Nanobody substitutions against an Ada metal-binding domain

A phenylalanine is the only aromatic residue in this target site, where it keeps company with alanines, glycines and several arginines. The target is an Ada DNA repair metal-binding domain-containing protein from Alphaproteobacteria, possibly one domain of it, and the binder is a 119-residue nanobody. Every structure and outcome here is a computed estimate of the interface, untested by experiment.

Target sequence: MLPEADELYASLALRDGRFDGLAFVCVATTGIFCKMTCPARTPLRRNAAFRTTAAECRAAGFRACKRCRPV

Starting nanobody: EVQLVESGGGLVQPGGSLRLSCAASGFTFSDYAMSWVRQAPGKGLEWVSYIGLEPDGTNYADSVKGRFTISRDNSKNTLYLQMNSLRAEDTASYYCARFSIPTLSPDVWGQGTLVTVSS

A model of the two together, with the target as the first chain:
Amino acid sequence: MLPEADELYASLALRDGRFDGLAFVCVATTGIFCKMTCPARTPLRRNAAFRTTAAECRAAGFRACKRCRPV
Amino acid sequence: EVQLVESGGGLVQPGGSLRLSCAASGFTFSDYAMSWVRQAPGKGLEWVSYIGLEPDGTNYADSVKGRFTISRDNSKNTLYLQMNSLRAEDTASYYCARFSIPTLSPDVWGQGTLVTVSS
Repeated sequence: MLPEADELYASLALRDGRFDGLAFVCVATTGIFCKMTCPARTPLRRNAAFRTTAAECRAAGFRACKRCRPV
Repeated sequence: EVQLVESGGGLVQPGGSLRLSCAASGFTFSDYAMSWVRQAPGKGLEWVSYIGLEPDGTNYADSVKGRFTISRDNSKNTLYLQMNSLRAEDTASYYCARFSIPTLSPDVWGQGTLVTVSS
């Protein structure tokens, strides 16, 4: 399954692609969920949460990012 | 003490409008995303709307999109839900909720305010 959120955040910050297609980041400031490789500015750690499916992100009230088009 | 207090519910005709308010206290309102969640009589909870830390970071359930508008005024520690073109199926208790990012779910709830849409 997914590793701890701190490892996922490090991967997001580096844009290293390790979890692309395996995890999505939900961003509290904007209400958007993104691919782990989204080119947008990295959110603060406390504003980022991670889930394995777009459906989980949508159920929590987040919408798909129009830049990275995670779905 | 962390509190959310909803107001503005009532009886309204189909096609009418109501504006719900949620007064927040006991925490730094501007640091938290917020949601509206509703529960129709005898039904489960249904997420209605989300607003992020930025005022234009808003999302809506398909059932209310285009009719409801979530907003916040951080200077007044208040969350709002403007409800237009109300329908009978919008009848529910409406809850204001503080959103927890680590859990992607509400961690503080208001008491709810009842909206009844009926002829």

Numbering runs sequentially along each chain, with no antibody scheme. That phenylalanine is target Phe62, and the nanobody approaches it with Tyr50 from CDR2 and with Phe99 and Leu104 from CDR3. Elsewhere, CDR2 lies along the target loop at Ala28 and Thr29 and reaches target Arg63. Each candidate carries substitutions in the nanobody and is compared with the parent sequence, meaning the best design up to that point.

1. What happens when L104Y puts a tyrosine into CDR3? Prediction: the candidate ranks lower, and the parent sequence stays. Leu104 rests among target Cys26, Ala49, Arg51, Ala60 and Phe62, a largely nonpolar pocket. With tyrosine the model finds no reliable binding arrangement. One possibility is that the hydroxyl lacks room or a partner there, since burying a polar group without a hydrogen bond is costly.

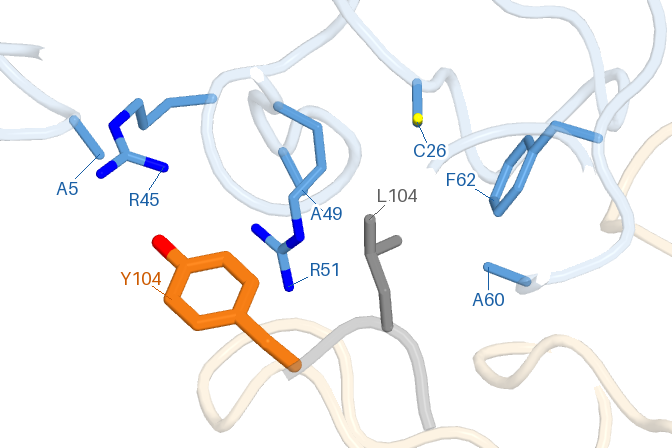
L104Y, overlaid on the parent's pose near target Cys26, Ala49, Arg51, Ala60 and Phe62, with the old side chain gray, the new one orange and target residues blue. Dashes in these pictures mark polar contacts in a single prediction; the text counts only contacts that most of the models share.

2. What about phenylalanine at the same position, L104F? Prediction: computed binding goes up, and this becomes the parent sequence. Phe104 keeps the leucine's partners and extends to Glu56 and Cys57 on the target helix. Binder Ile101 also gains target Ala49, although the backbone hydrogen bond between binder Thr103 and target Arg51 is lost. The ring probably fills the pocket better, which points to the hydroxyl as tyrosine's difficulty.

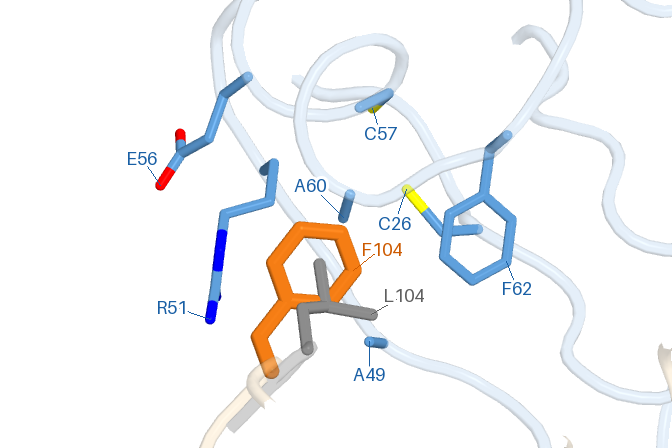
L104F with target Cys26, Ala49, Arg51, Glu56, Cys57, Ala60 and Phe62.

3. How does L53E, which brings an acid into CDR2, fare? Prediction: it is very harmful and is dropped. Leu53 lies against target Thr29, and their backbones are hydrogen bonded. The glutamate variant has no dependable placement on the target. Glutamate has the same backbone groups to offer, so the likely trouble is a charge where a nonpolar side chain covered the loop.

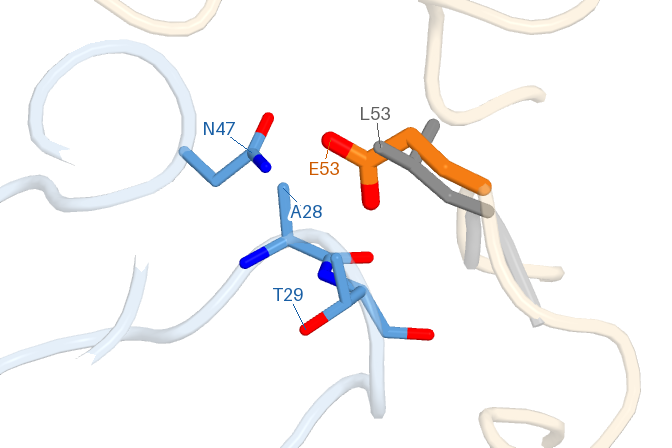
L53E, overlaid on the parent's pose beside target Ala28, Thr29 and Asn47.

4. What follows from exchanging a CDR3 ring for leucine in F99L? Prediction: the modelled interaction gets weaker, so Phe99 is retained. That ring touches target Ala60 and Phe62, whereas Leu99 keeps no consistent hold on the target. Its neighbours shift too: binder Phe104 trades target Cys26 for Ala28 and Asn47, and binder Ile101 leaves target Ala28 and Ala49. The Thr103 backbone bond returns, but leucine seems too small to support this nonpolar cluster.

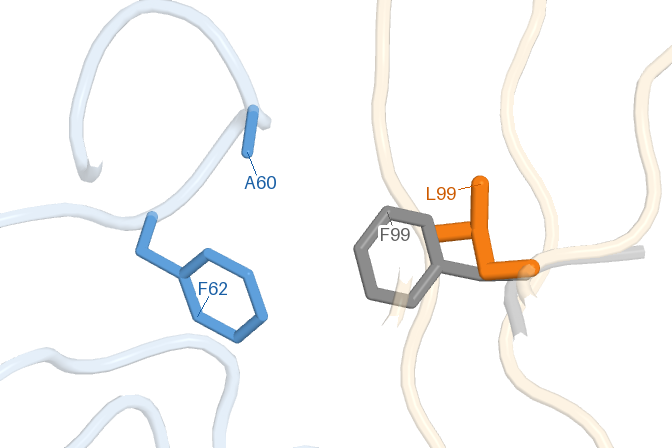
F99L with target Ala60 and Phe62.

5. What does N59D, an amide turned acid in CDR2, do? Prediction: the candidate ranks far lower and is set aside. Asn59 hydrogen bonds to the backbone of target Gly31 and Gly61, and also to target Arg63. Aspartate might look attractive beside an arginine, yet no trustworthy complex emerges. Asparagine can both donate and accept hydrogen bonds, while a carboxylate only accepts, so it would be a poor partner for backbone carbonyls.

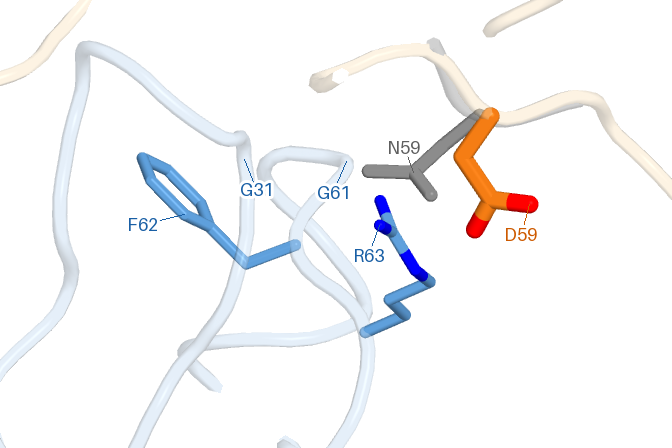
N59D, overlaid on the parent's pose among target Gly31, Gly61, Phe62 and Arg63.

6. What comes of shortening a CDR2 acid with E54D? Prediction: the substitution is helpful and is carried forward. Glu54 makes a backbone hydrogen bond with target Thr29 and also leans against it. Asp54 keeps the bond without that close packing. No new contact explains the gain, though a shorter, less flexible side chain may suit the shape of the binder's loop.

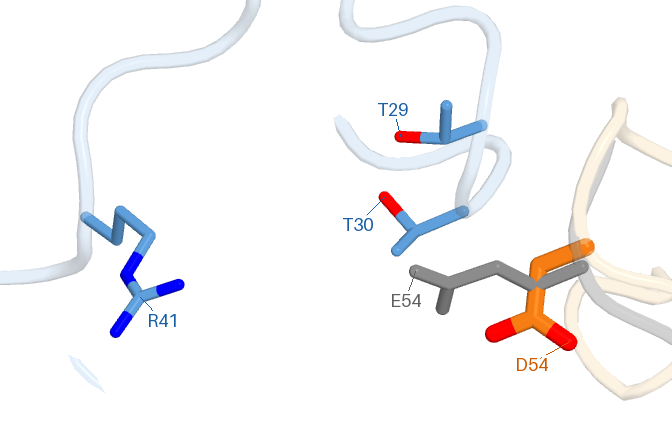
E54D with target Thr29, Thr30 and Arg41.

7. What if residues in CDR2 and CDR3 grow together, in G52A+F99W? Prediction: computed binding goes down sharply, and neither is kept. Gly52 only grazes target Ala28 and Thr29, while Ala52 presses on target Thr30. Trp99 meets target Ala60 and Phe62 as phenylalanine did. Meanwhile binder Tyr50 loses its hydrogen bond to the target Ala28 backbone, and binder Asn59 loses those to target Gly31 and Arg63. Added bulk may displace CDR2, but either substitution could be responsible.

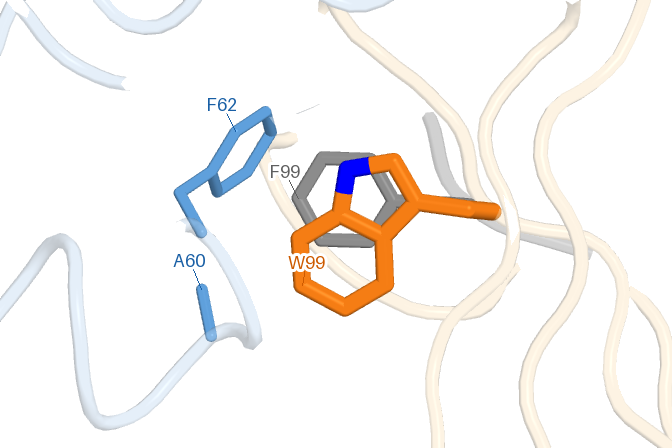
F99W, one substitution of the pair, with target Ala60 and Phe62.

8. How does L53I+S105G, altering CDR2 and CDR3, compare? Prediction: it ranks higher, and both substitutions enter the parent sequence. In this parent, Leu53 covers target Ala28 and Thr29 and bonds to the Ala28 backbone; Ile53 does the same and adds a backbone bond to Thr29. Neither serine nor glycine at 105 engages the target steadily. Binder Asp54 now rests on target Thr29 and binder Ile101 on target Ala48, while Phe104 lets go of target Cys57. Isoleucine's branching may steady CDR2, or glycine may relax CDR3; the pair cannot tell us which.

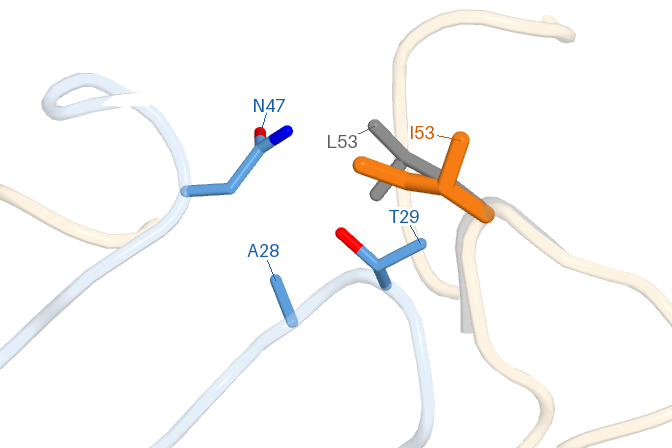
L53I, one substitution of the pair, with target Ala28, Thr29 and Asn47.

9. Where does D54S+F104L, with smaller side chains in both loops, land? Prediction: the modelled interaction gets much weaker, and the parent sequence stands. Ser54 preserves aspartate's contacts with target Thr29, though binder Ile53 no longer leans on that residue. Leu104 stays in the pocket but misses target Ala49, and the Thr103 backbone bond to target Arg51 reappears. Undoing the favorable leucine-to-phenylalanine change plausibly contributes, but serine's share is unknown.

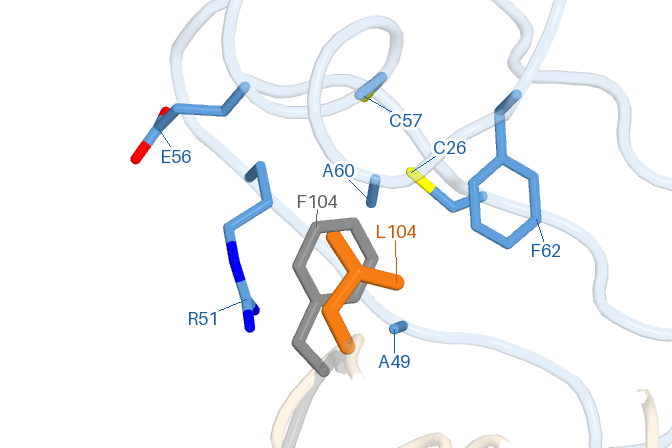
F104L, one substitution of the pair, with target Cys26, Ala49, Arg51, Ala60 and Phe62.

10. What is the effect of a hydroxyl in place of the CDR2 amide, N59S? Prediction: a large drop in computed binding leaves Asn59 in place. Serine still bonds to the backbone of target Gly61, but gives up target Gly31 and all contact with target Arg63. It appears too short, with too few bonding groups, to bridge these partners as asparagine does.

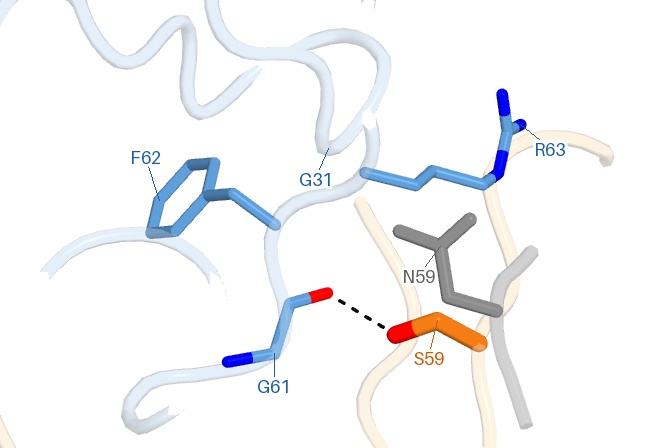
N59S with target Gly31, Gly61, Phe62 and Arg63.

11. What happens to adjacent CDR2 residues under G52N+I53V? Prediction: the candidate ranks far lower and goes no further. In the parent, Gly52 skims target Ala28 and Thr29, while Ile53 covers both and bonds to their backbone. The variant cannot be positioned with confidence. Asparagine may crowd a space that glycine leaves open, or valine may cover too little of the loop, and the effects are not separated.

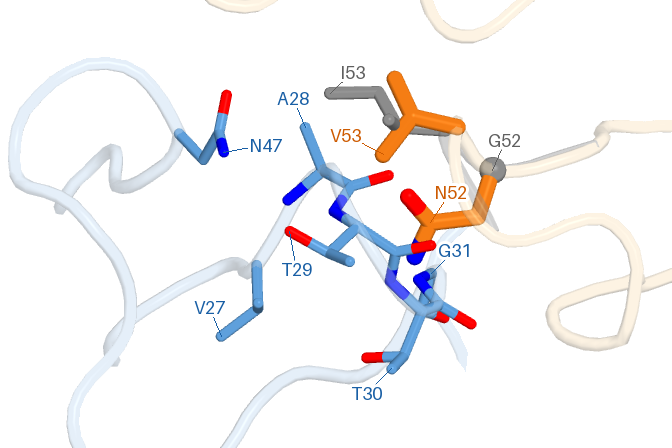
G52N+I53V, overlaid on the parent's pose near target Ala28, Thr29, Thr30 and Gly31.

12. How does a short acid in CDR2 perform, with I53D? Prediction: the substitution is strongly harmful, so Ile53 remains. Asp53 still touches target Thr29, but loses target Ala28 and the backbone hydrogen bonds to both. Binder Asp54 also slips off Thr29, apart from its backbone bond. Together with the earlier glutamate, this suggests that a nonpolar side chain here helps hold the two backbones together.

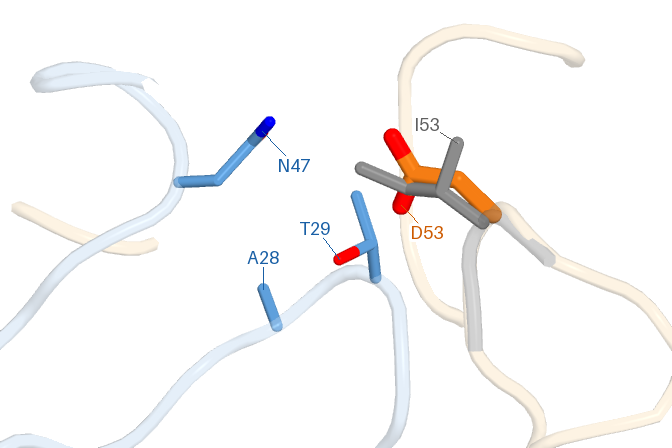
I53D with target Ala28, Thr29 and Asn47.

13. What results from N59L+I101Y, which changes polarity in CDR2 and CDR3? Prediction: computed binding falls a long way, and the pair is discarded. No credible docking remains to inspect. Leucine cannot supply the side-chain hydrogen bonds that Asn59 offers around target Gly31, Gly61 and Arg63. Tyrosine is also much larger than Ile101, which nestles against target Ala28, Asn47, Ala48 and Ala49. Either could account for the loss.

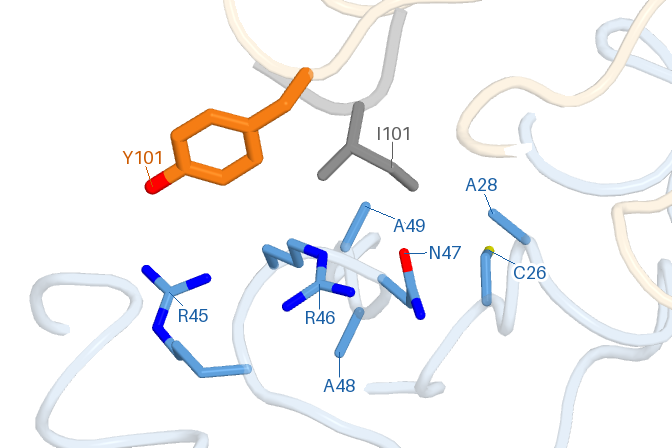
I101Y, one substitution of the pair, overlaid on the parent's pose near target Ala28, Asn47, Ala48 and Ala49.

14. What does a lone charge added to CDR3, I101E, bring? Prediction: the modelled interaction gets far weaker, and the parent sequence is unchanged. Here too the model settles on no convincing complex. The surface under Ile101 consists mostly of target alanines, whose methyl groups suit a hydrocarbon side chain. A carboxylate would probably give up its surrounding water there for little return.

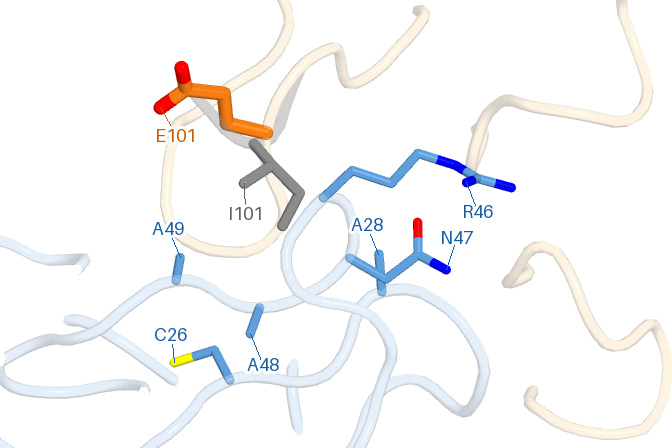
I101E, overlaid on the parent's pose near target Ala28, Arg46, Asn47, Ala48 and Ala49.

15. How does a branched side chain in CDR3 compare, with F104I? Prediction: this candidate ranks much lower, and Phe104 is kept. Ile104 touches target Ala49 and Arg51 but loses Cys26, Ala60 and Phe62, and binder Ile101 loses target Ala48. The Thr103 backbone bond to target Arg51 returns without making up the difference. Being nonpolar is apparently not enough, because isoleucine lacks the ring's reach across the pocket.

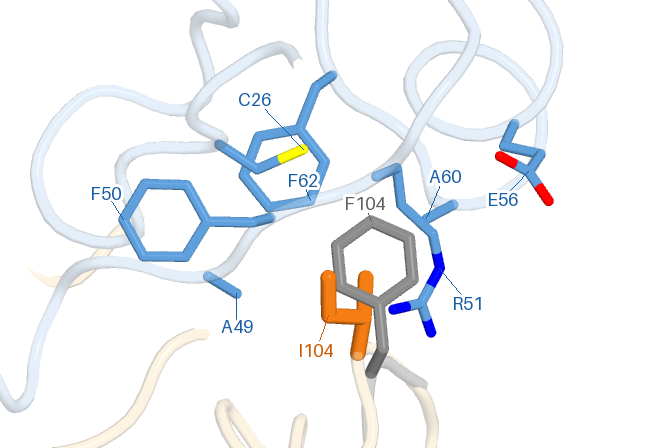
F104I with target Cys26, Ala49, Arg51, Ala60 and Phe62.

16. What about D54K+F104L, a charge reversal in CDR2 with leucine in CDR3? Prediction: the combination is very harmful and is not adopted. Lys54 holds the same contacts with target Thr29 as aspartate, while Leu104 again misses target Ala49. Binder Asn59 picks up packing with target Gly61, and the Thr103 bond is back. Both pairs containing F104L do badly, which makes the missing ring a suspect without clearing lysine.

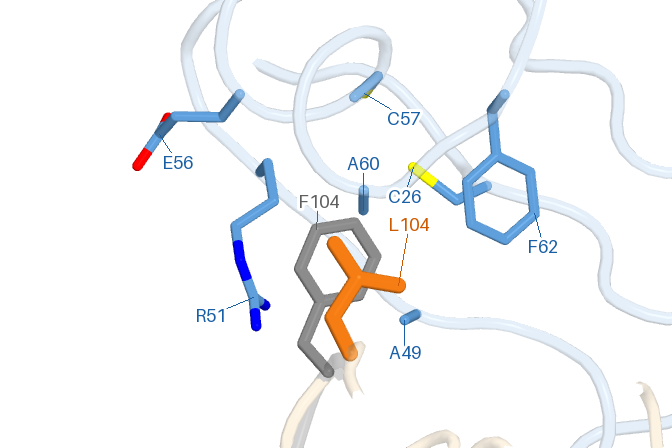
F104L, one substitution of the pair, with target Cys26, Ala49, Arg51, Glu56, Ala60 and Phe62.

17. What does N59D do in the present parent sequence? Prediction: computed binding again goes down steeply, and asparagine stays. The amide's links to target Gly31, Gly61 and Arg63 give way to a complex that cannot be modelled reliably. The intervening substitutions have not made aspartate acceptable, consistent with a need for a hydrogen bond donor here.

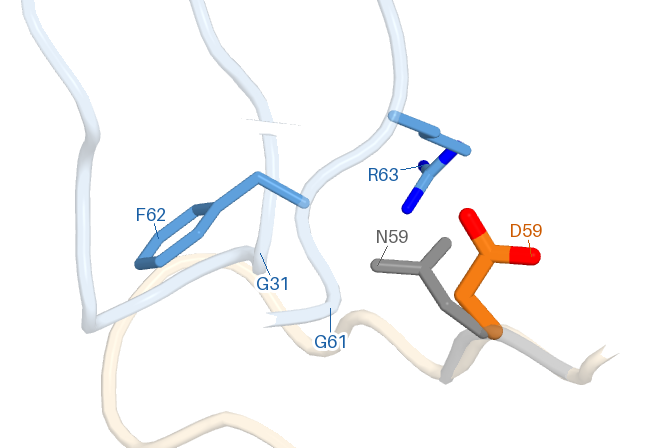
N59D, overlaid on the parent's pose with target Gly31, Gly61, Phe62 and Arg63.

18. And the opposite exchange elsewhere in CDR2, D54N? Prediction: the substitution is harmless, ranking about level, and the parent keeps Asp54. Asn54 reproduces both the backbone hydrogen bond and the packing with target Thr29. The negative charge therefore seems dispensable here. An acid and its amide can be interchangeable where the hydrogen bonding runs through the backbone, unlike at binder position 59.

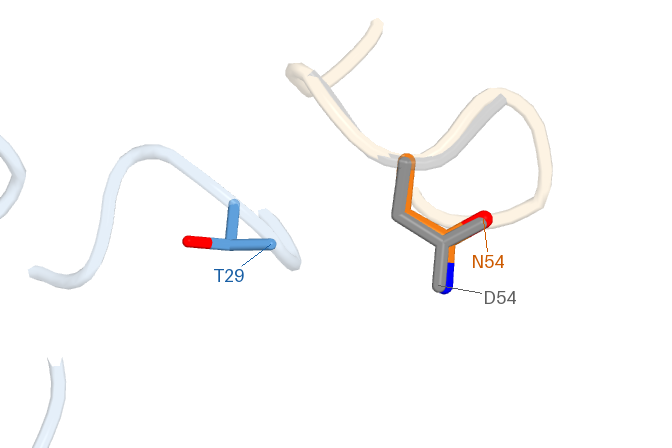
D54N with target Thr29.

19. What comes of I53L+D54G, side by side in CDR2? Prediction: the modelled interaction gets much weaker, and the parent sequence holds. Leu53 keeps target Thr29 but loses both packing and backbone bonding with target Ala28. Gly54 retains only the backbone bond to Thr29. Glycine's flexibility may loosen the loop, though the return to leucine could also contribute.

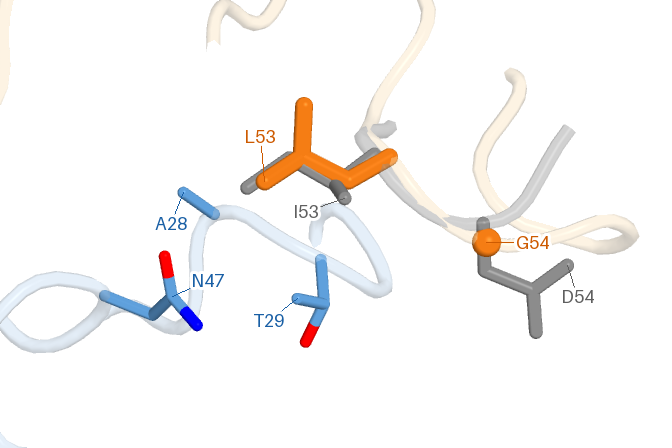
I53L+D54G with target Ala28, Thr29 and Asn47.

The best design overall is candidate 8, carrying L53I+E54D+L104F+S105G. It ranks far higher than the starting nanobody, and its interface is predicted with confidence.

Final nanobody: EVQLVESGGGLVQPGGSLRLSCAASGFTFSDYAMSWVRQAPGKGLEWVSYIGIDPDGTNYADSVKGRFTISRDNSKNTLYLQMNSLRAEDTASYYCARFSIPTFGPDVWGQGTLVTVSS

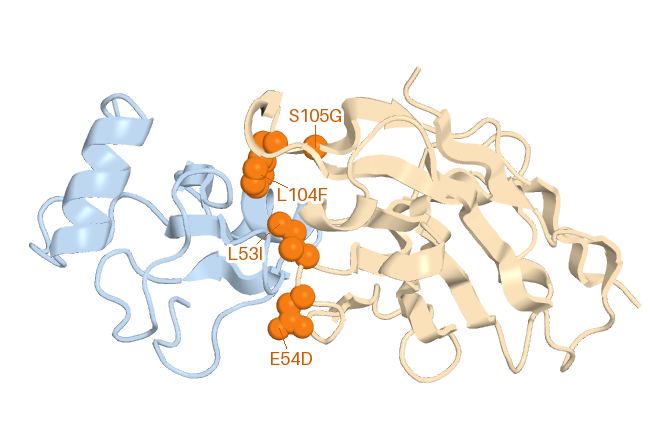
The whole final complex, with the target pale blue, the binder pale orange and side chains that differ from the start shown as orange spheres.

What does this target want from a binder? The predictions favor nonpolar CDR3 side chains fitted to the surface around target Phe62. Phenylalanine at binder position 104 spans the pocket from target Cys26 to Ala60, phenylalanine at 99 covers target Ala60 and Phe62, and isoleucine at 101 suits the alanine-rich patch. Smaller aliphatic residues in place of either ring, tyrosine at 104 and glutamate at 101 are all disfavored.

In CDR2, the predictions favor asparagine at 59 to bridge target Gly31, Gly61 and Arg63, with aspartate and serine best avoided. They favor a nonpolar residue at 53, with no acid there, and aspartate or asparagine at 54, alongside the backbone of target Ala28 and Thr29. Glycine is the cautious choice at 52, although its replacements appear only in pairs, and the value of Gly105 is likewise not isolated. Binder Tyr50, bonded to the target Ala28 backbone, and framework Trp47, against target Gly61, complete the modelled interface but are never varied.